# Redesigning a nanobody against the copper chaperone PCu(A)C

The surface this nanobody covered was a patch of beta strands and neighbouring loops, with greasy side chains interspersed among charged ones. It belonged to the copper chaperone PCu(A)C from a Betaproteobacteria bacterium. All structures and binding effects here were computed, and none was measured in a laboratory.

Target sequence: MRNVTGGTWITRALLAAAGLAFAWPGAAQELGISNAWVRAPVAGQKVVAGYVELTSATAAALVGAGSPLAARVEMHATTVEGGVMKMRPVERIELPAKTTVKLAPGGLHLMLVDLSRPLKEGERIPLTLVVAEDGKGKREVRVEAEVRGALGGKPHQRH

Starting nanobody: DVQLVESGGGLVQPGGSLRLSCAASGDTDGIYWMGWYRQAPGKQRELVATIYSDGSTIYADSVKGRFTISRDNAKNTVYLQMNSLRPEDTAVYYCNALKRGRNSWWLMYWGQGTLVTVSS

Predicted starting complex, target first:
């Protein structure tokens, strides 16, 4: 994990400063990640929404995200006003200890902006999440997101 | 902010043609793409065609070769030329736009829709 620099994600995580820091794998915080997915674009679409459910063992915050397949990954909150969907940027998403926080359609979400290639339904793509904890530095957590169809796909499972 | 108004829908025989128009008005700076979606009765809304601000276009496979999206920048209007129409093209056609706002906002707008019926 000391070699987390050098990837396109590192060069894109401008505010996360992940390119200069190294992280000890043994100090990595437990982060439960489930139901990570992105909406499949019609071929050639360059901006897509991404979703994930996060459970942190300790109080933390999601402060950034990236993917080698996008020029940037932004975090947004959705409201609808007068029939207009407004996606407001957020700088952090709080992760209270032992609480599942859902990034889901109609709410908080990721925006993968300027995709470098088309995404195909059923493939898995890399995401990197930047997580910060009180009194500690930031760390990168890697996850694979499933590309799901126009219905937004079914979540992994519910119950 | 931005308003999208579609026109040009109607009843046409199979093999016929229609041209849809979508006029964008208001604060149109920052439009990233405009496009057309359609929704047939009992089906989900699906993308038909998109034109990006750089002029590049994409099409759903079901309409390639038959439909052409184009843009008149002077009028802030996007067109969908629909040729060789088939009964399965019957749907409400919606204009849709994604705008990159200030301070990293995204704003998505929909028109009210225009009905296209392809029937003998």
């Amino acid at each position: 994990m000391r070699n987390v620099t050098g990837g396109t994600w590192i060069t894109r995580a401008l505010l996360a400063a992940a390119g200069l820091a190294f992280a000890w794998p043994g100090a990595a915080q437990e982060l439960g990640i489930s139901n990570a997915w992105v909406r499949a674009p019609v071929a050639g679409q360059k901006v897509v929404a991404g979703y994930v459910e996060l459970t942190s063992a300790t109080a933390a915050a999601l402060v950034g995200a990236g993917s080698p397949l996008a020029a940037r990954v932004e975090m947004h909150a959705t409201t609808v006003e007068g029939g207009v969907m407004k996606m407001r940027p957020v700088e952090r998403i709080e992760l209270p200890a032992k609480t599942t926080v859902k990034l889901a359609p109609g709410g908080l979400h990721l925006m993968l902006v300027d995709l470098s290639r088309p995404l195909k339904e059923g493939e898995r793509i890399p995401l990197t999440l930047v997580v910060a904890e009180d009194g500690k530095g930031k760390r990168e957590v890697r996850v694979e997101a499933e590309v799901r169809g126009a219905l937004g796909g079914k979540p992994h499972q519910r119950h | 902010d931005v308003q999208l108004v579609e026109s040009g829908g109607g009843l046409v025989q199979p093999g016929g043609s229609l041209r849809l128009s979508c006029a964008a008005s208001g604060d149109t700076d920052g439009i990233y793409w405009m496009g057309w979606y359609r929704q047939a009765p009992g089906k989900q809304r699906e993308l038909v065609a998109t034109i990006y601000s750089d002029g590049s276009t994409i099409y759903a496979d079901s309409v390639k070769g038959r439909f052409t999206i184009s843009r008149d920048n002077a009028k802030n209007t996007v067109y969908l030329q629909m040729n060789s129409l088939r009964p399965e093209d019957t749907a409400v056609y919606y204009c849709n736009a994604l705008k990159r706002g200030r301070n990293s906002w995204w704003l998505m707008y929909w028109g009210q829709g225009t009905l296209v019926t392809v029937s003998s």

Residues are numbered sequentially along each chain, not by an antibody scheme. Each round was built on, and compared with, the best design so far.

## Round 1: Leu107Asp

On this prediction, Leu107Asp would make binding much weaker. Leu107, in the binder's CDR3 loop, had rested against target Lys86, but the variant could not be placed reliably. Aspartate might look a natural partner for lysine, yet the leucine probably relied on lysine's greasy stem, which a short, charged side chain would cover poorly.

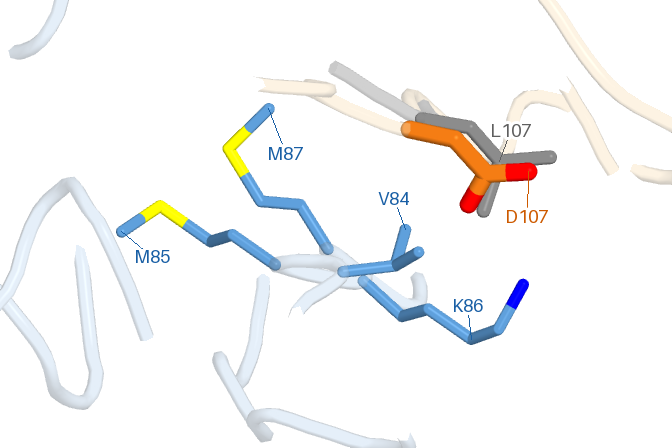
Leu107Asp beside target Val84, Met85, Lys86 and Met87, with the old side chain gray, the new one orange and the target's residues blue. These views use one predicted model apiece and draw its polar contacts as dashes; a bond that most other predictions lack is treated as absent in the text.

## Round 2: Trp105Gln

The Trp105Gln variant showed reduced predicted binding. This CDR3 tryptophan had spread across target Lys86, Arg88 and Pro89, whereas glutamine reached only Arg88. The backbone of binder Ser104 also lost its hydrogen bond to target His76. A broad ring apparently suited this stretch better than a slim polar chain.

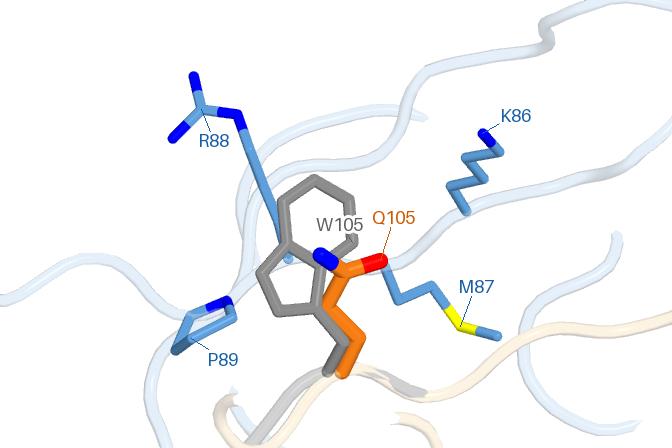
Trp105Gln with target Lys86, Met87, Arg88 and Pro89.

## Round 3: Trp106Asn

It would seem from the model that Trp106Asn left affinity far lower. Also in CDR3, Trp106 had nestled against target His76, Met87, Met111 and Val113, hydrogen-bonded to Glu74 and paired backbones with Met87. The variant's position was uncertain. Asparagine can form hydrogen bonds but was presumably too small to fill this largely hydrophobic site.

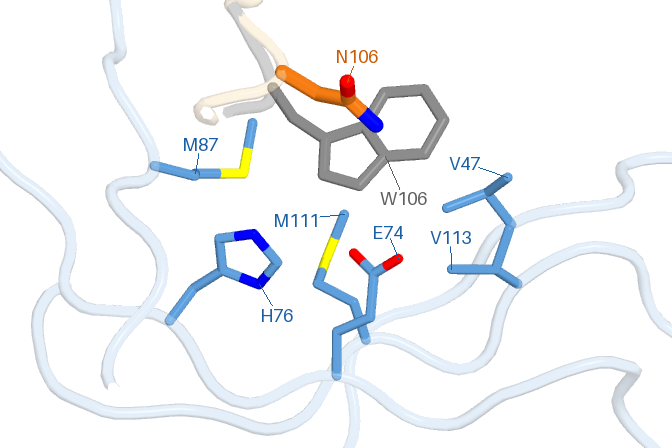
Trp106Asn laid onto the earlier design's pose, among target Val47, Glu74, His76, Met87, Met111 and Val113.

## Round 4: Ser56Phe

For predicted binding, Ser56Phe was strongly detrimental. The CDR2 serine had only grazed target Lys46, yet with phenylalanine no dependable complex emerged. So light a contact explains little, though a bulky ring may have crowded the target loop.

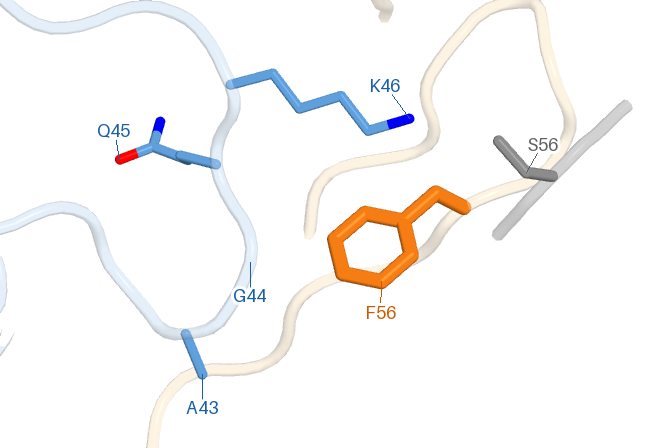
Ser56Phe near target Ala43, Gly44, Gln45 and Lys46.

## Round 5: Met108Leu

The Met108Leu mutation greatly boosted predicted affinity. In CDR3, Met108 had formed a backbone-to-backbone hydrogen bond with target Met85. Leucine kept that bond and added packing against Met85, perhaps because its branched, less flexible side chain settled more snugly. This became the best design so far.

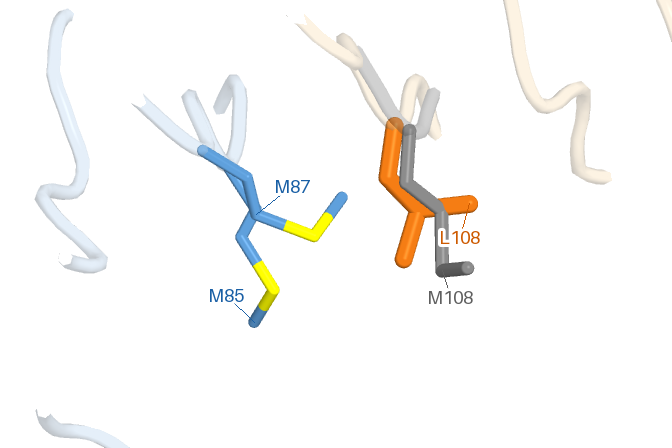
Met108Leu beside target Met85 and Met87.

## Round 6: Ser104Gly

By the model's estimate, Ser104Gly would make binding stronger. The CDR3 serine had leaned on target Pro89, while glycine merely brushed Glu74, His76, Met87 and Pro89. These faint contacts hardly explain the gain, but glycine's flexibility may have eased the turn leading into the tryptophans. The swap was carried forward alongside Leu108.

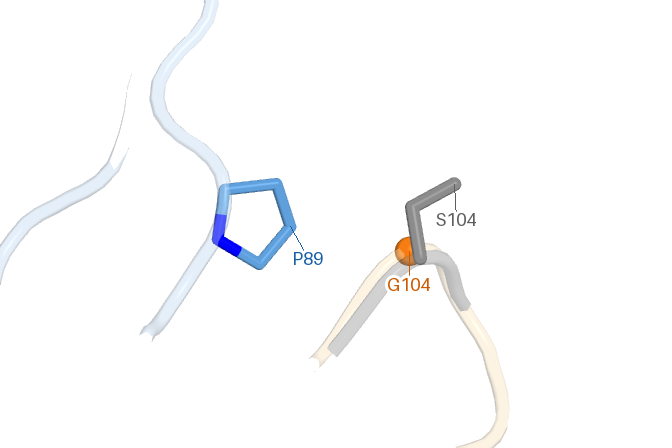
Ser104Gly next to target Pro89.

## Round 7: Asp29Ser

The Asp29Ser variant showed essentially unchanged predicted binding. Neither residue at this CDR1 position touched the target consistently, so removing the charge probably mattered little. The swap was not kept.

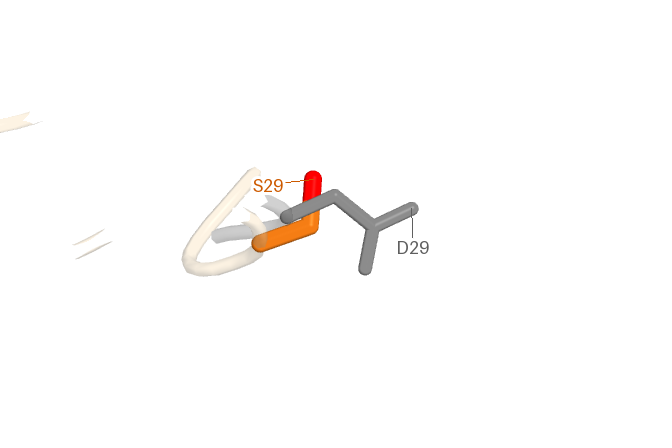
Asp29Ser, with no target residue close enough to draw.

## Round 8: Tyr52Phe

It appeared that Tyr52Phe left computed affinity far lower. In CDR2, Tyr52 had lain against target Gln45 and Lys46 and hydrogen-bonded to the Lys46 backbone. Phenylalanine lacks only the hydroxyl, yet the model could no longer dock the nanobody convincingly. That pointed to the hydrogen bond as an anchor.

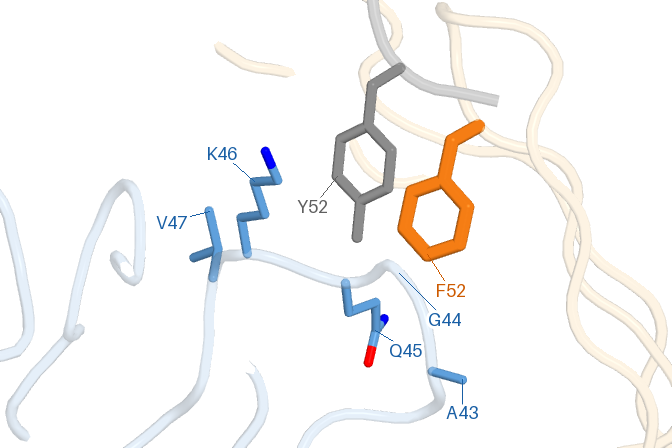
Tyr52Phe beside target Ala43, Gly44, Gln45, Lys46 and Val47.

## Round 9: Tyr32Arg and Tyr109Met

For modelled binding, Tyr32Arg with Tyr109Met was highly detrimental. Tyr32 in CDR1 had touched target Val47 and hydrogen-bonded to Asp114, while Tyr109 in CDR3 had covered target Val84. The variant found no trustworthy placement. Trading rings for flexible chains may have loosened both valine contacts, but neither swap could be blamed individually.

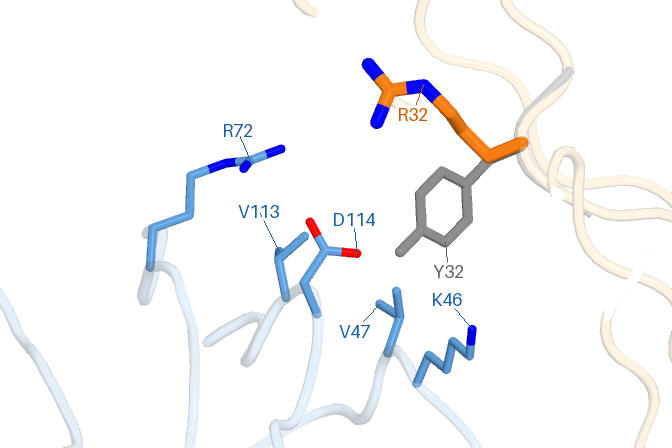
Tyr32Arg laid onto the earlier design's pose, near target Lys46, Val47, Arg72, Val113 and Asp114.

## Round 10: Tyr52Trp and Leu98Gln

Together, Tyr52Trp and Leu98Gln severely compromised predicted affinity. Binder Tyr52 had held target Gln45 and Lys46, while Leu98 in CDR3 had just skimmed Met87. How the variant would sit was unclear. Tryptophan probably could not reproduce tyrosine's hydrogen-bond geometry, though the glutamine may also have contributed.

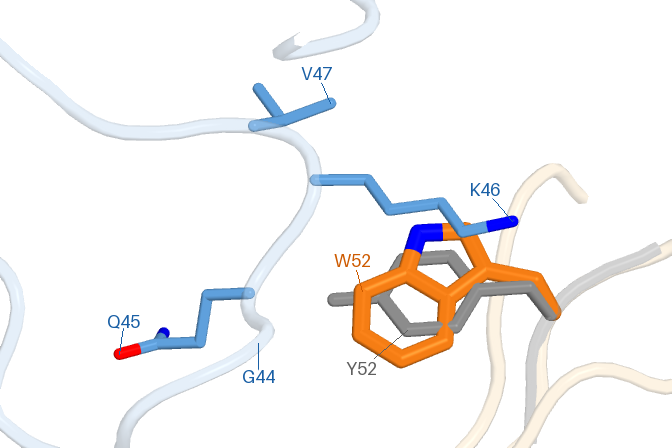
Tyr52Trp laid onto the earlier design's pose, beside target Gly44, Gln45, Lys46 and Val47.

## Round 11: Asp29Ser and Asn103Asp

On this prediction, Asp29Ser with Asn103Asp would make binding about the same. Binder position 29 again stayed clear of the target, and CDR3 position 103 made only glancing contact with target Pro89 as either residue. Both seemed peripheral, and neither swap was retained.

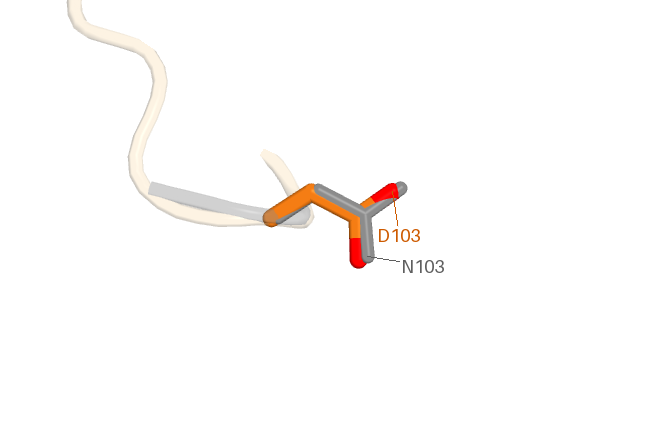
Asn103Asp, with no target residue near enough to draw.

## Round 12: Trp33Asn and Gly101Leu

The variant carrying Trp33Asn and Gly101Leu showed improved predicted binding. Neither position 33 in CDR1 nor 101 in CDR3 made lasting target contact, before or after. Elsewhere, the binder's framework Leu47 gained contact with target Gln45, while binder Tyr52 lost it. The contacts did not explain the improvement, and neither swap could be credited alone. Both joined the best design so far.

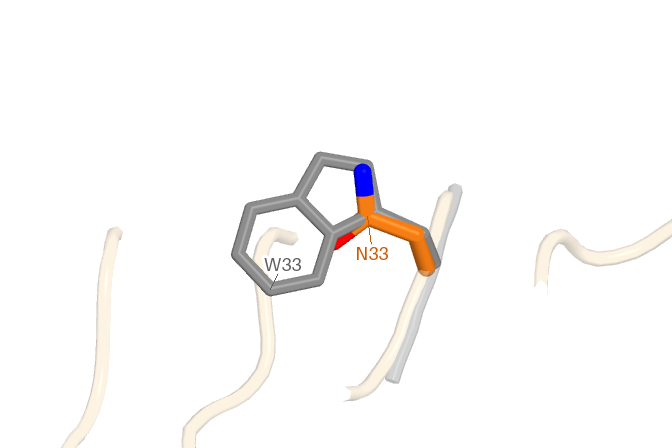
Trp33Asn, with no target residue within drawing range.

## Round 13: Tyr52Lys

It would seem that Tyr52Lys left predicted affinity much lower. Where tyrosine had gripped target Lys46, lysine made no stable contact, and the nanobody shifted. Binder Asp54 lost its salt bridge to Lys46, Ser56 its hydrogen bond to the same residue, and Ile58 its contact with target Val42. Losing the anchor probably unsettled CDR2, perhaps compounded by repulsion between the lysines.

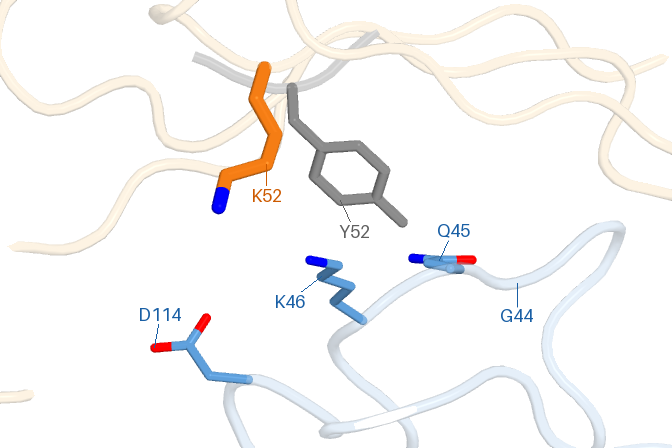
Tyr52Lys near target Gly44, Gln45, Lys46 and Asp114.

## Round 14: Leu108Trp

For computed binding, Leu108Trp was detrimental. Tryptophan preserved leucine's backbone bond and packing with target Met85, and reached target His156 as well. The extra contact brought no benefit, and the large ring may simply have fitted less comfortably.

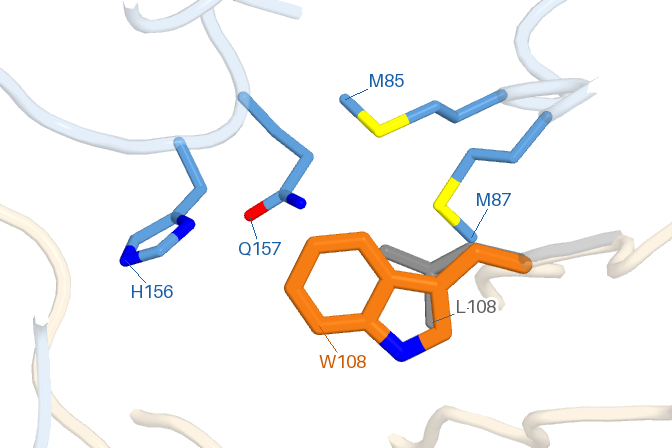
Leu108Trp with target Met85, Met87, His156 and Gln157.

## Round 15: Tyr52Gly and Leu108Val

Combined, Tyr52Gly and Leu108Val sharply compromised predicted affinity. Valine kept leucine's interactions with target Met85, but glycine lost tyrosine's hold on target Lys46. The nanobody moved, separating binder Leu47 from target Gln45 and breaking binder Ser56's hydrogen bond to Lys46. Earlier rounds made the missing tyrosine the likelier cause, although valine was never tested alone.

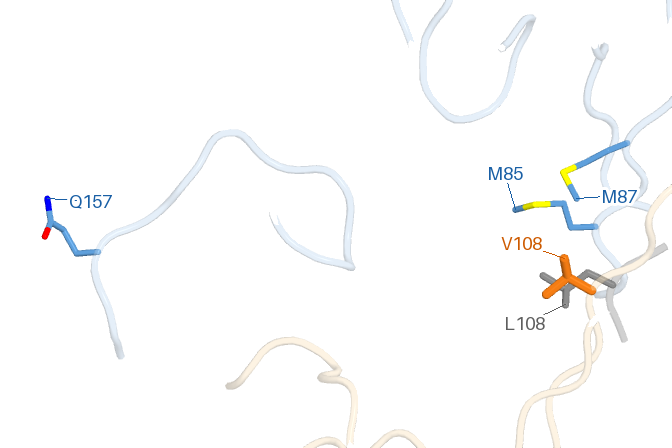
Leu108Val beside target Met85, Met87 and Gln157.

## The resulting design

The overall best design came from round 12 and carried Trp33Asn, Gly101Leu, Ser104Gly and Met108Leu. It was predicted to bind far better than the starting nanobody, with a confidently modelled interface.

Final sequence: DVQLVESGGGLVQPGGSLRLSCAASGDTDGIYNMGWYRQAPGKQRELVATIYSDGSTIYADSVKGRFTISRDNAKNTVYLQMNSLRPEDTAVYYCNALKRLRNGWWLLYWGQGTLVTVSS

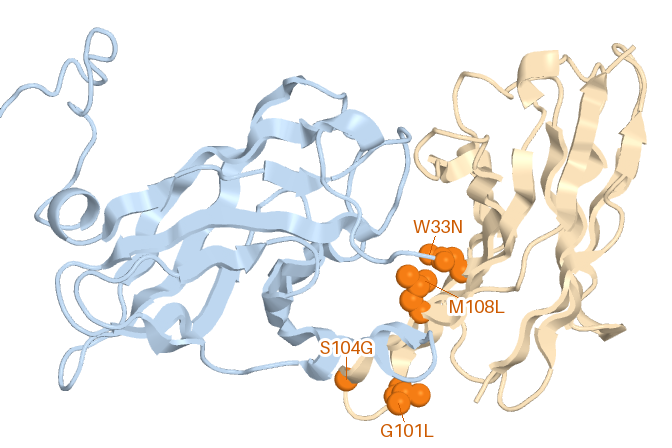
The whole final complex, with the target pale blue, the binder pale orange and side chains that differ from the start as orange spheres.

## What this target wants from a binder

The predictions favored a hydrophobic CDR3 paired with the target backbone at Met85 and Met87. Binder Trp106 filled the site around target Met111 and Val113, Trp105 spanned Lys86, Arg88 and Pro89, and Leu107 covered Lys86. Leucine did best at binder position 108, and glycine outperformed serine at 104.

Around target Lys46, the models favored binder Tyr52, with both ring and hydroxyl, supported by Asp54 and a small, polar Ser56. Binder Tyr32 and Tyr109 also looked worth keeping, though they were only changed together. Leu47 and Ile58 against the target's Val42 to Gln45 loop, and Arg100 bridging to target Glu74, went untested.

The predictions argued against replacing Tyr52, putting smaller polar residues at binder positions 105 to 107, or adding a bulky ring at 56 or 108.